# Reading a minibinder's interface with a phage tail assembly protein

The starting design was a helical minibinder of 77 residues that rested its second and third helices against a phage tail assembly protein from Gammaproteobacteria.

The target sequence: MTIIATQTGELSDGLVFNGTIHKNFELRLPVMRDNGQALEETEERFQTVDGFAADYYYRCAVMAATLVRLGDIPQEELTAELLHDNMTPEDFNILLASRNVLKVKRNGGNPGSPDSGSQSLSSGATE

The starting binder: MTKEELRAFVLETLYRLAVAYGAEEKEANDVISISLAEIEKHLGTWLEVLPDPDDISAKTAFIFRKTLEKYRAELAQ

Modelled complex:
């Protein structure tokens, strides 16, 4: 194991940062630390982790942590707030679909690997 | 996933967390019960917004940890 598996793709609307539209992305799967840190960040911002607003922000926080790159945006600027405040729902769904493709590849890329994604949104993900 | 399947997954996750955190039987039962009661208020939201089992597990663990910390702090007083 020499590198972390990633998935590349292109956003539809793109994310504006400093007057430039950024569309090309590469993401990895989250690890437990990403989820935990996203929940702590969410709790700090909303004083709770419960409810739709907090859950939507939490999703942005996990996704921001897993973006290896988005265009030329500096890594330190790829934050939960940036995605939450600037990314269209359509583009966020593109990122989610790419994450699902990566999950399917991980399961199907190993000889003899069982299909373990039965409770995830893995429906229709084919390449 | 159905709401019933989600609840069962959450409950199983809570039991594993109690073992991982070394909670004794009474503490485990109390903390699991409190955590589950809190989570049940939001199962509908979780089904809609958090369909990924990894997100469900992480949030369950977060709530369990917060509940356990509060439980232990109150006993120390």
């Amino acid at each position: 194991m020499t590198i972390i598996a990633t998935q590349t793709g292109e956003l539809s609307d793109g994310l504006v940062f400093n007057g430039t539209i950024h569309k090309n992305f590469e993401l990895r799967l989250p690890v437990m630390r990403d989820n935990g840190q996203a929940l702590e960040e969410t709790e700090e911002r909303f004083q709770t982790v419960d409810g739709f607003a907090a859950d939507y922000y939490y999703r942005c926080a996990v996704m921001a942590a897993t973006l290896v790159r988005l265009g030329d945006i500096p890594q330190e600027e790829l934050t939960a707030e940036l995605l939450h405040d600037n990314m269209t729902p359509e583009d966020f769904n593109i990122l989610l679909a790419s994450r699902n493709v990566l999950k399917v590849k991980r399961n199907g890329g190993n000889p003899g690997s069982p299909d373990s994604g039965s409770q995830s949104l893995s429906s229709g993900a084919t390449e | 996933m159905t709401k019933e399947e989600l609840r069962a997954f959450v409950l199983e996750t809570l039991y594993r967390l109690a073992v991982a955190y070394g909670a004794e039987e009474k503490e485990a039962n109390d903390v699991i019960s409190i955590s589950l009661a809190e989570i049940e208020k939001h199962l509908g939201t979780w089904l809609e917004v958090l369909p990924d089992p990894d997100d469900i597990s992480a949030k369950t663990a977060f709530i369990f940890r917060k509940t356990l910390e509060k439980y232990r702090a109150e006993l120390a007083q």

Binder helix 2 lay across the target's loop around D50 and the helix beginning at F52. Helix 3 covered target N35, L39 and E43, while acidic residues near the turn between the two binder helices reached toward target K103. Every structure and every shift in binding described here came from computation, and none was checked by experiment.

Each round mutated the baseline, meaning the best design up to that point, and was judged against it. Both chains had a V49 and a D55, so let us keep track of whose is whose.

## The middle of helix 3 and the connecting loop

Round 1 made the mutation F62->I in binder helix 3, where the phenylalanine had rested against target L39, E43 and V49. The modelled interface deteriorated, and the variant could not be placed reliably on the target. Isoleucine is hydrophobic too, so the loss probably reflected shape: a short, branched side chain cannot cover the same surface as a broad ring.

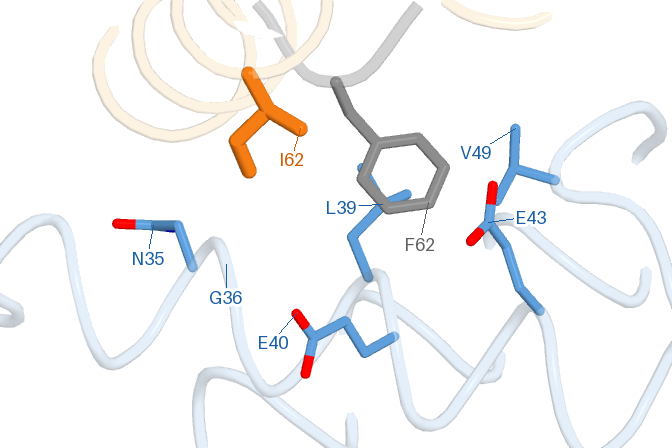
Binder F62->I, with the old side chain in gray, the new one in orange, and target residues including L39, E43 and V49 in blue. Throughout, dashed lines are the polar contacts of just the one model drawn; the text follows the consensus of the predictions, so the two can differ.

Round 2 combined P51->H, F62->H and K66->V. The binder's loop proline had no lasting partner, F62 occupied the patch we just met, and K66 formed a salt bridge with target E43. The modelled interface deteriorated, leaving no trustworthy arrangement to inspect. A smaller, more polar ring and a lost charge pair were both plausible causes, but their effects could not be separated.

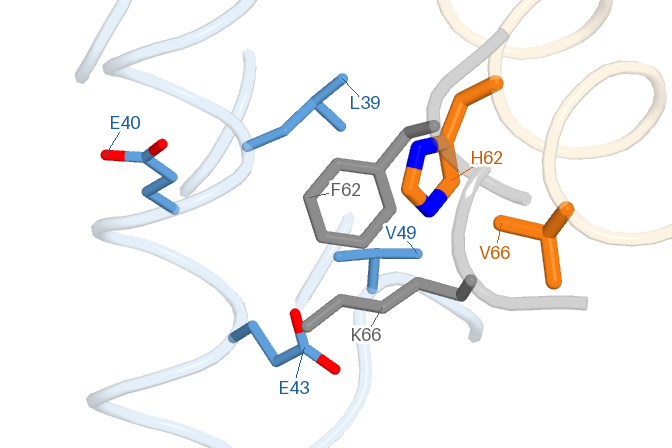
Binder F62->H and K66->V beside target L39, E40, E43 and V49.

In round 3, P51->K changed only that loop proline, which had made no consistent contact. The modelled interface improved, and this variant became the baseline. The lysine found no regular partner either, although binder T45 now packed against target D55. The loop may have settled differently, but the contacts did not really explain the gain.

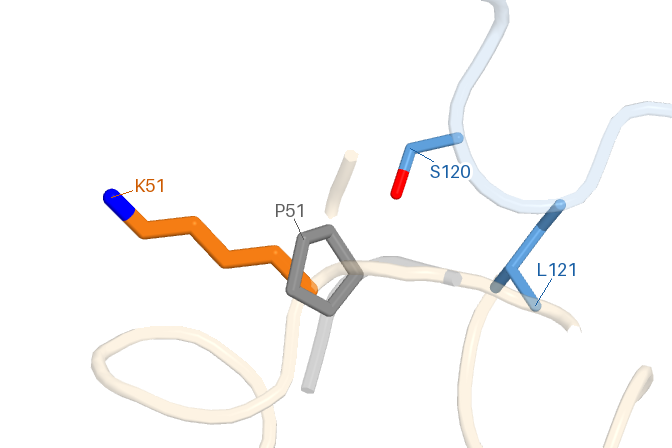
Binder P51->K, shown with target S120 and L121.

Round 4 tried F62->Y, adding a hydroxyl to a ring that now touched target L39, E40, E43 and V49. The modelled interface held about steady, and the baseline kept phenylalanine. Tyrosine preserved the packing on target L39, E43 and V49 and hydrogen-bonded to E43. Apparently the large aromatic ring mattered most, with the extra bond bringing no clear net benefit.

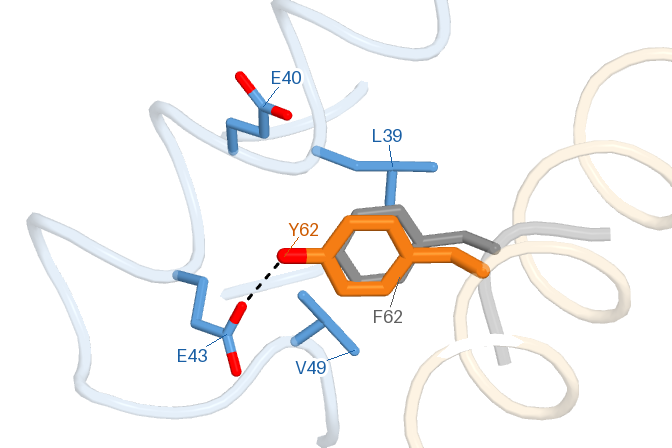
Binder F62->Y among target L39, E40, E43 and V49.

## The start of helix 3

Round 5 introduced D55->N in the binder. This aspartate had packed against target Y58, hydrogen-bonded to it, and paired with target R99. With asparagine, the modelled interface deteriorated and the binder's placement became uncertain. The two side chains are nearly the same size, which suggested that the negative charge facing R99 was valuable.

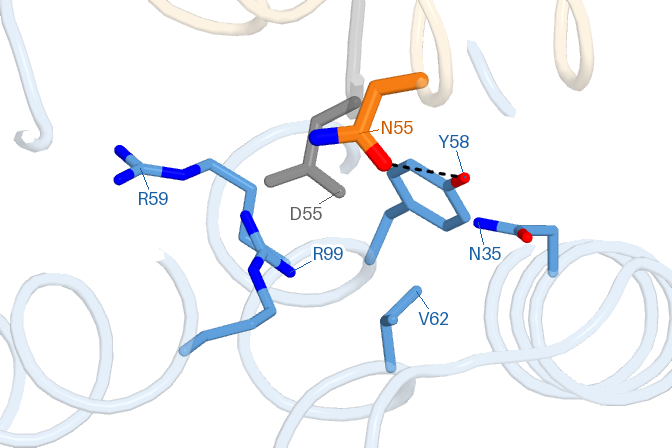
Binder D55->N with target N35, Y58 and R99 among its neighbours.

Round 6 brought together W46->Y, D54->E and A58->L. The tryptophan had only grazed target D55, the aspartate had formed a salt bridge with target K103, and the alanine had sat against target N35. The modelled interface deteriorated sharply, and no dependable complex emerged. Leucine may have crowded the alanine's site, though either accompanying mutation could have contributed.

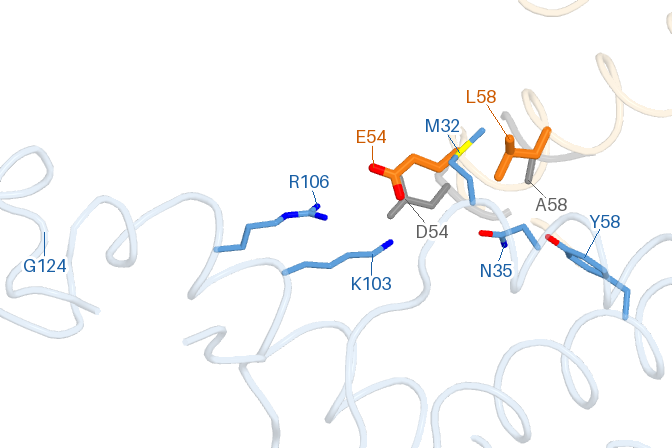
Binder A58->L and D54->E near target M32, N35, K103 and R106.

Round 7 tested K59->R. The binder's lysine had laid its carbon chain against target L39 and V49, hydrogen-bonded to the backbone of that valine, and formed a salt bridge with target D55. A large deterioration of the modelled interface followed, with no well-defined binding position. Because arginine kept the positive charge, the likely problem was geometry: its wide, flat tip may not have fitted where lysine's compact amine did.

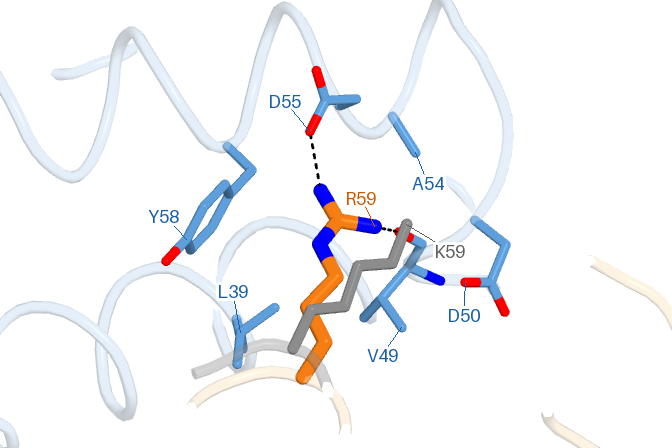
Binder K59->R alongside target L39, V49 and D55.

In round 8, A58->Y replaced the binder methyl group that rested on target N35. The modelled interface deteriorated severely, and the prediction could not settle on a placement. The simplest reading was that the helices approached too closely here to admit a ring, which would also fit the earlier variant containing leucine.

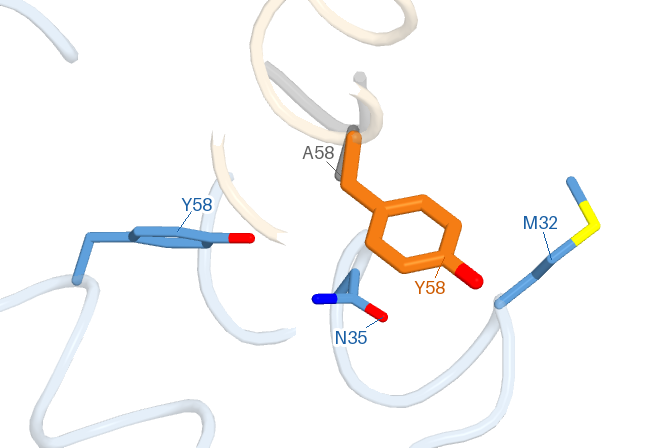
Binder A58->Y next to target M32, N35 and Y58.

## The end of helix 2

Round 9 made V49->A in the binder, trimming a valine that nestled against target F52, D55 and Y56. The modelled interface deteriorated. No reliable structure showed the alanine's contacts, but removing two methyl groups probably left the target's aromatic surface less well covered.

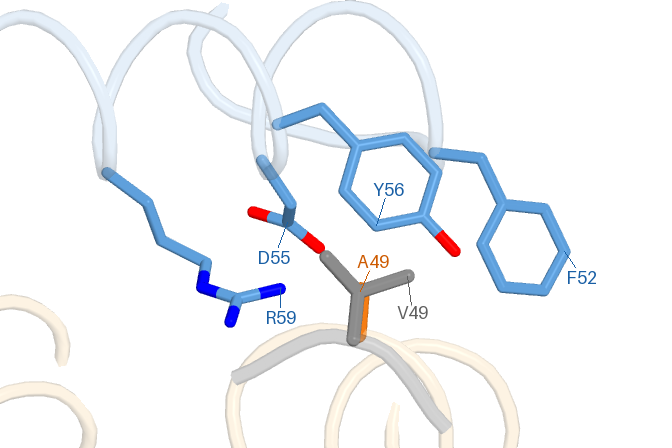
Binder V49->A facing target F52, D55, Y56 and R59.

Round 10 moved a helical turn back for T45->K, where threonine had packed against target F52 and D55. Here the modelled interface deteriorated greatly, and the binder's position was left unresolved. You might have expected lysine to suit the nearby aspartate. Perhaps the site was too enclosed for a long, charged side chain, since burying a charge is costly unless it meets a partner in the right geometry.

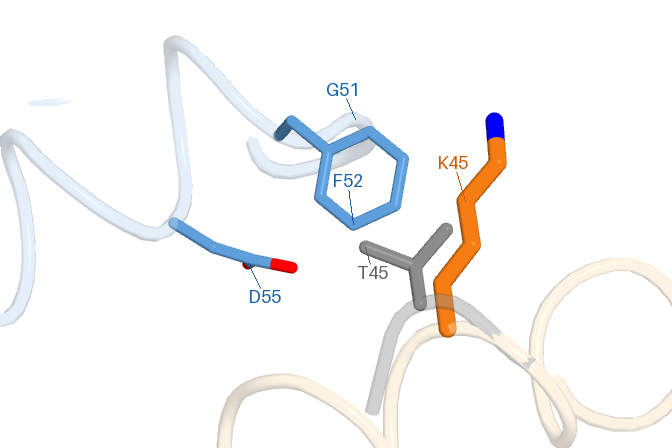
Binder T45->K beside target G51, F52 and D55.

Round 11 applied L6->Y, V49->K and L50->D. Binder L6, in helix 1, had merely brushed target L121, whereas binder V49 had contacted target F52, D55 and Y56, and binder L50 had leaned on target D55 and Y58. The result was a steep deterioration of the modelled interface, without a credible docked arrangement. Putting charges at two hydrophobic packing positions seemed the likeliest cause, although no single mutation could be blamed.

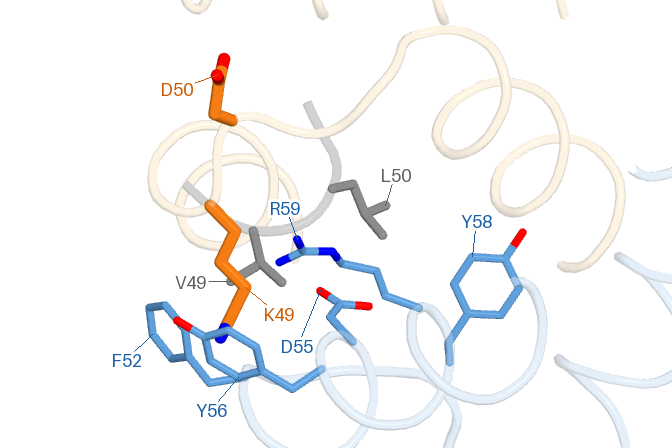
Binder V49->K and L50->D, overlaid on the earlier design's pose, with target F52, D55, Y56 and Y58.

## Around the target's loop and its flanking helices

Round 12 made E38->R in binder helix 2, where the glutamate had lain close to target D50, another acidic residue. The modelled interface improved substantially, and R38 joined K51 in the baseline. The arginine formed a salt bridge with D50. One mutation had probably done two jobs, removing a repulsion and putting an attraction in its place.

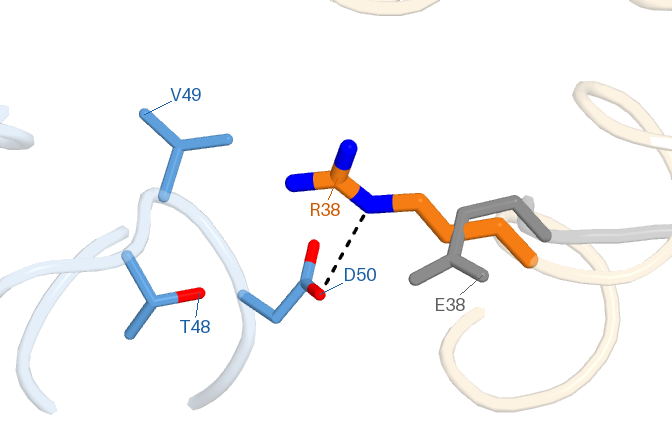
Binder E38->R by target loop residues T48, V49 and D50.

Round 13 combined V49->A, D52->A and F62->R. The valine had packed against target F52, D55, Y56 and R59, the loop aspartate had paired with target K103, and the phenylalanine had covered target L39, E40, E43 and V49. The modelled interface deteriorated heavily, with no convincing placement. Presumably packing suffered on both helices while a salt bridge disappeared between them, but the share belonging to D52->A remained unknown.

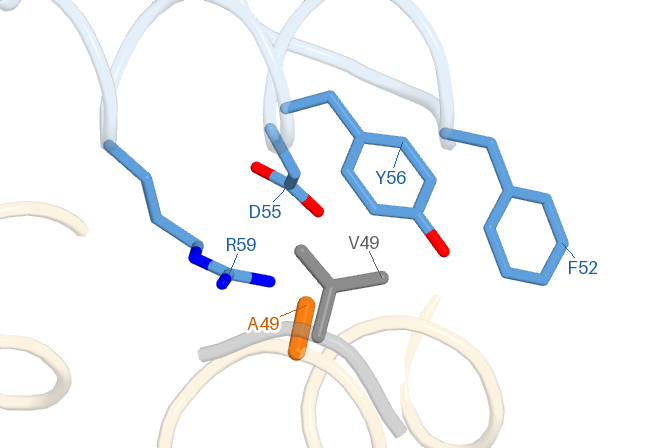
Binder V49->A, superimposed on the earlier design's pose, with target F52, D55, Y56 and R59.

In round 14, R38->Y exchanged the binder arginine that paired with target D50. The modelled interface deteriorated by a wide margin. Tyrosine still reached D50, packing against it and making a hydrogen bond, but a neutral contact was apparently a poor substitute for the charge pair.

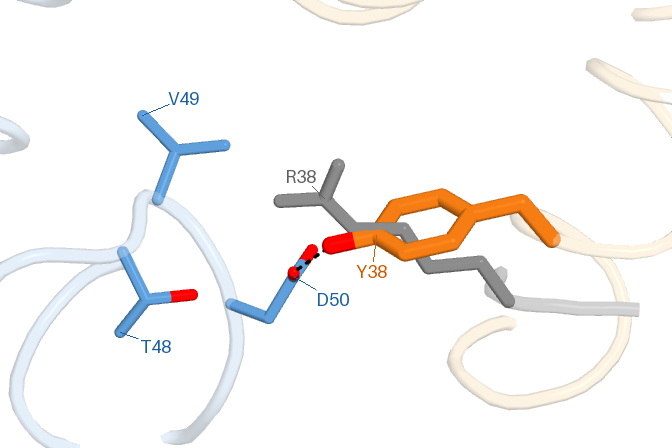
Binder R38->Y with target T48, V49 and D50.

Round 15 tried R38->K, placing a different positive side chain at the salt bridge to target D50. Again the modelled interface deteriorated sharply. The lysine made no persistent contact with the target. Charge alone therefore seemed insufficient, and arginine's longer reach and forked hydrogen-bonding tip may have been what engaged the aspartate. Notice that the preference at binder position 59 had run the other way.

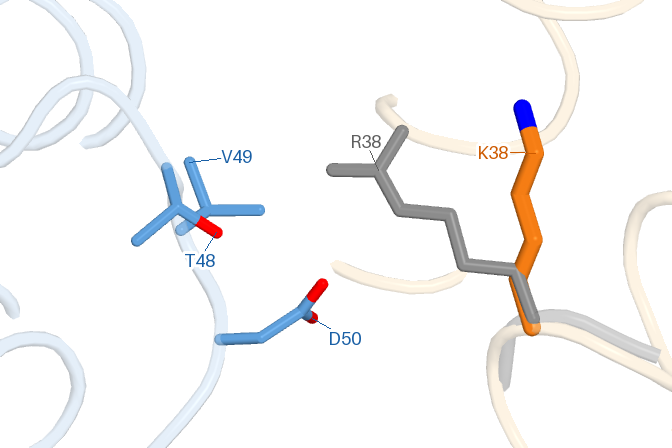
Binder R38->K opposite target T48, V49 and D50.

Round 16 made F62->R by itself, replacing the ring that lay over target L39, E40, E43 and V49. The modelled interface underwent a major deterioration. Arginine touched target L39 and formed a salt bridge with E43, but the binder shifted, and its R65 and K66 lost their bridges to target E40 and E43, respectively. The new charge pair seemed to have come at the expense of existing ones, along with much of the ring's packing.

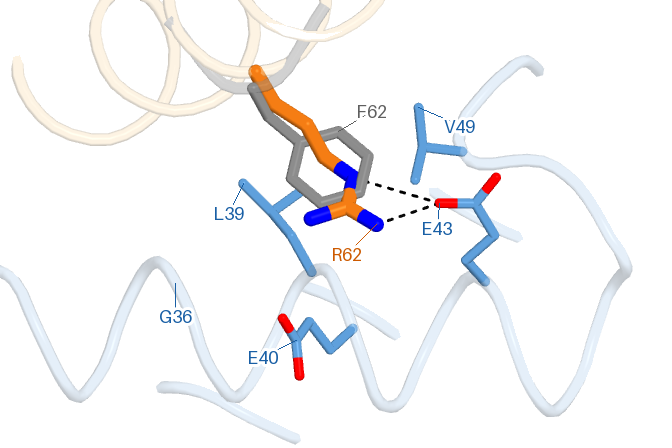
Binder F62->R amid target L39, E40, E43 and V49.

Round 17 introduced K59->Y at the lysine that packed against target L39 and V49, bonded to the latter's backbone and paired with target D55. The modelled interface deteriorated drastically, and no clear binding mode remained. Tyrosine lacked the charge and added bulk. Taken with the arginine result, this suggested a site suited to a slender chain ending in a small, positive group.

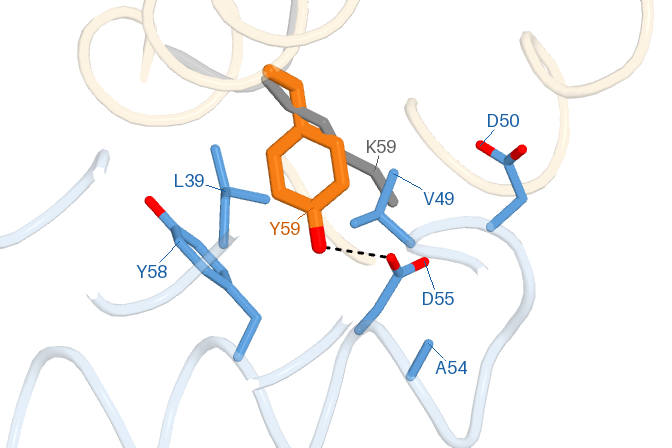
Binder K59->Y near target L39, V49, D55 and Y58.

## Helix 2 across the target's G51 and F52

Round 18 grouped L17->T, H42->Q and T45->I. The leucine in helix 1 had no regular target contact, the histidine had rested on target D50, and the threonine had touched target G51, F52 and D55. The modelled interface improved, and all three mutations entered the baseline.

Binder Q42 kept the packing against target D50 and added a hydrogen bond to the backbone of G51. Binder I45 lay against target G51 and F52, while T17 remained without a steady partner. The new bond and a more hydrophobic neighbour for F52 were both reasonable explanations, but none of these mutations was tested alone.

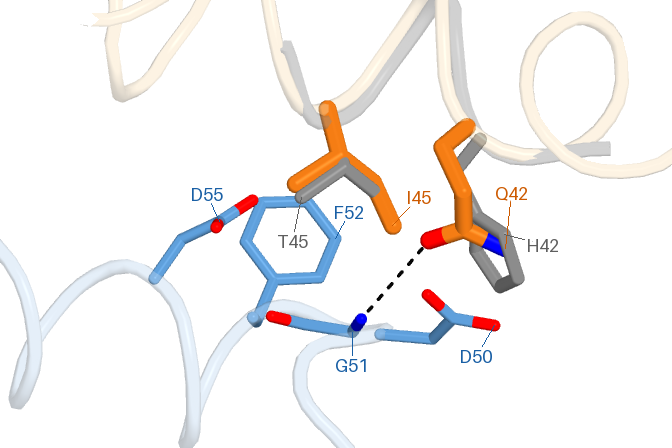
Binder T45->I and H42->Q along target D50, G51, F52 and D55.

Round 19 made W46->Y, E48->I and V49->D. The tryptophan had skimmed target D55, and the glutamate had packed against target F52. The valine had contacted target F52, D55 and Y56, with its backbone hydrogen-bonded to target R59. The modelled interface deteriorated greatly, so the baseline stood.

Neither Y46 nor I48 of the binder held a target contact. Its D49 still touched target F52 and gained a salt bridge with R59, but also sat near the negative charge of target D55. Farther away, binder D52 and D54 lost their bridges to target R99 and R106, respectively. An acid in the valine's packing site was a plausible culprit, though the other mutations may have added to the loss.

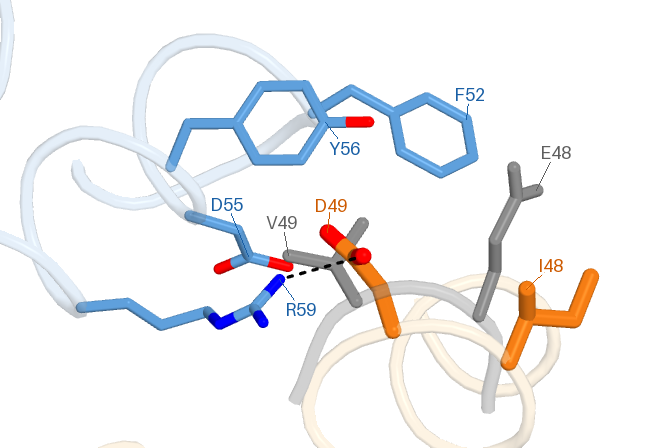
Binder V49->D and E48->I with target F52, D55, Y56 and R59.

## The interface as a whole

The best design in the series was the one from round 18, carrying L17->T, E38->R, H42->Q, T45->I and P51->K. Its modelled interface was greatly improved over the start and was predicted with confidence.

Its sequence: MTKEELRAFVLETLYRTAVAYGAEEKEANDVISISLARIEKQLGIWLEVLKDPDDISAKTAFIFRKTLEKYRAELAQ

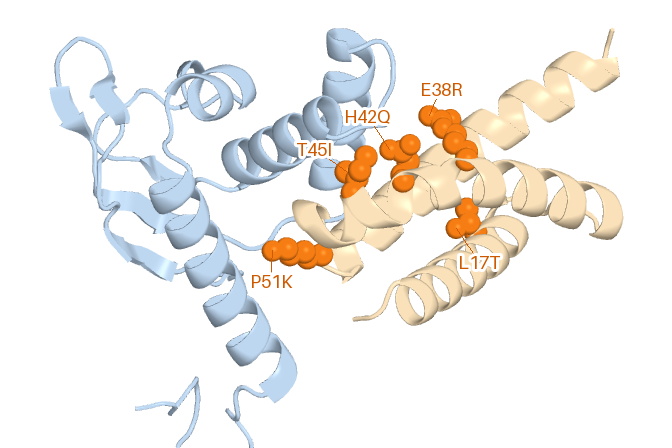
The whole final complex, with the target in pale blue, the binder in pale orange, and side chains that differ from the start as orange spheres.

So what did this target want from a binder? On helix 2, the predictions favored arginine at position 38, facing target D50, well above glutamate, tyrosine or lysine. They favored hydrophobic packing around target F52, Y56 and Y58, supplied by binder V49 and, on less direct evidence, L50. Glutamine at 42 and isoleucine at 45 were supported only as part of a group, and lysine at loop position 51 was preferred to proline for no evident reason.

On helix 3, the predictions favored a small residue at 58, lysine specifically at 59, and a large aromatic ring at 62, either phenylalanine or tyrosine. Complementary charges surrounded this core: binder D52, D54 and D55 faced the target's basic patch of R99, K103 and R106, while binder R65 and K66 met target E40 and E43. Of those binder residues, only D55 was tested alone, and its acid was preferred to the amide.

The models argued against charges at binder positions 45, 49 and 62, bulk at 58, and a smaller side chain at 49. They also argued against treating lysine and arginine as interchangeable, since predicted binding at positions 38 and 59 appeared to depend on shape as well as charge.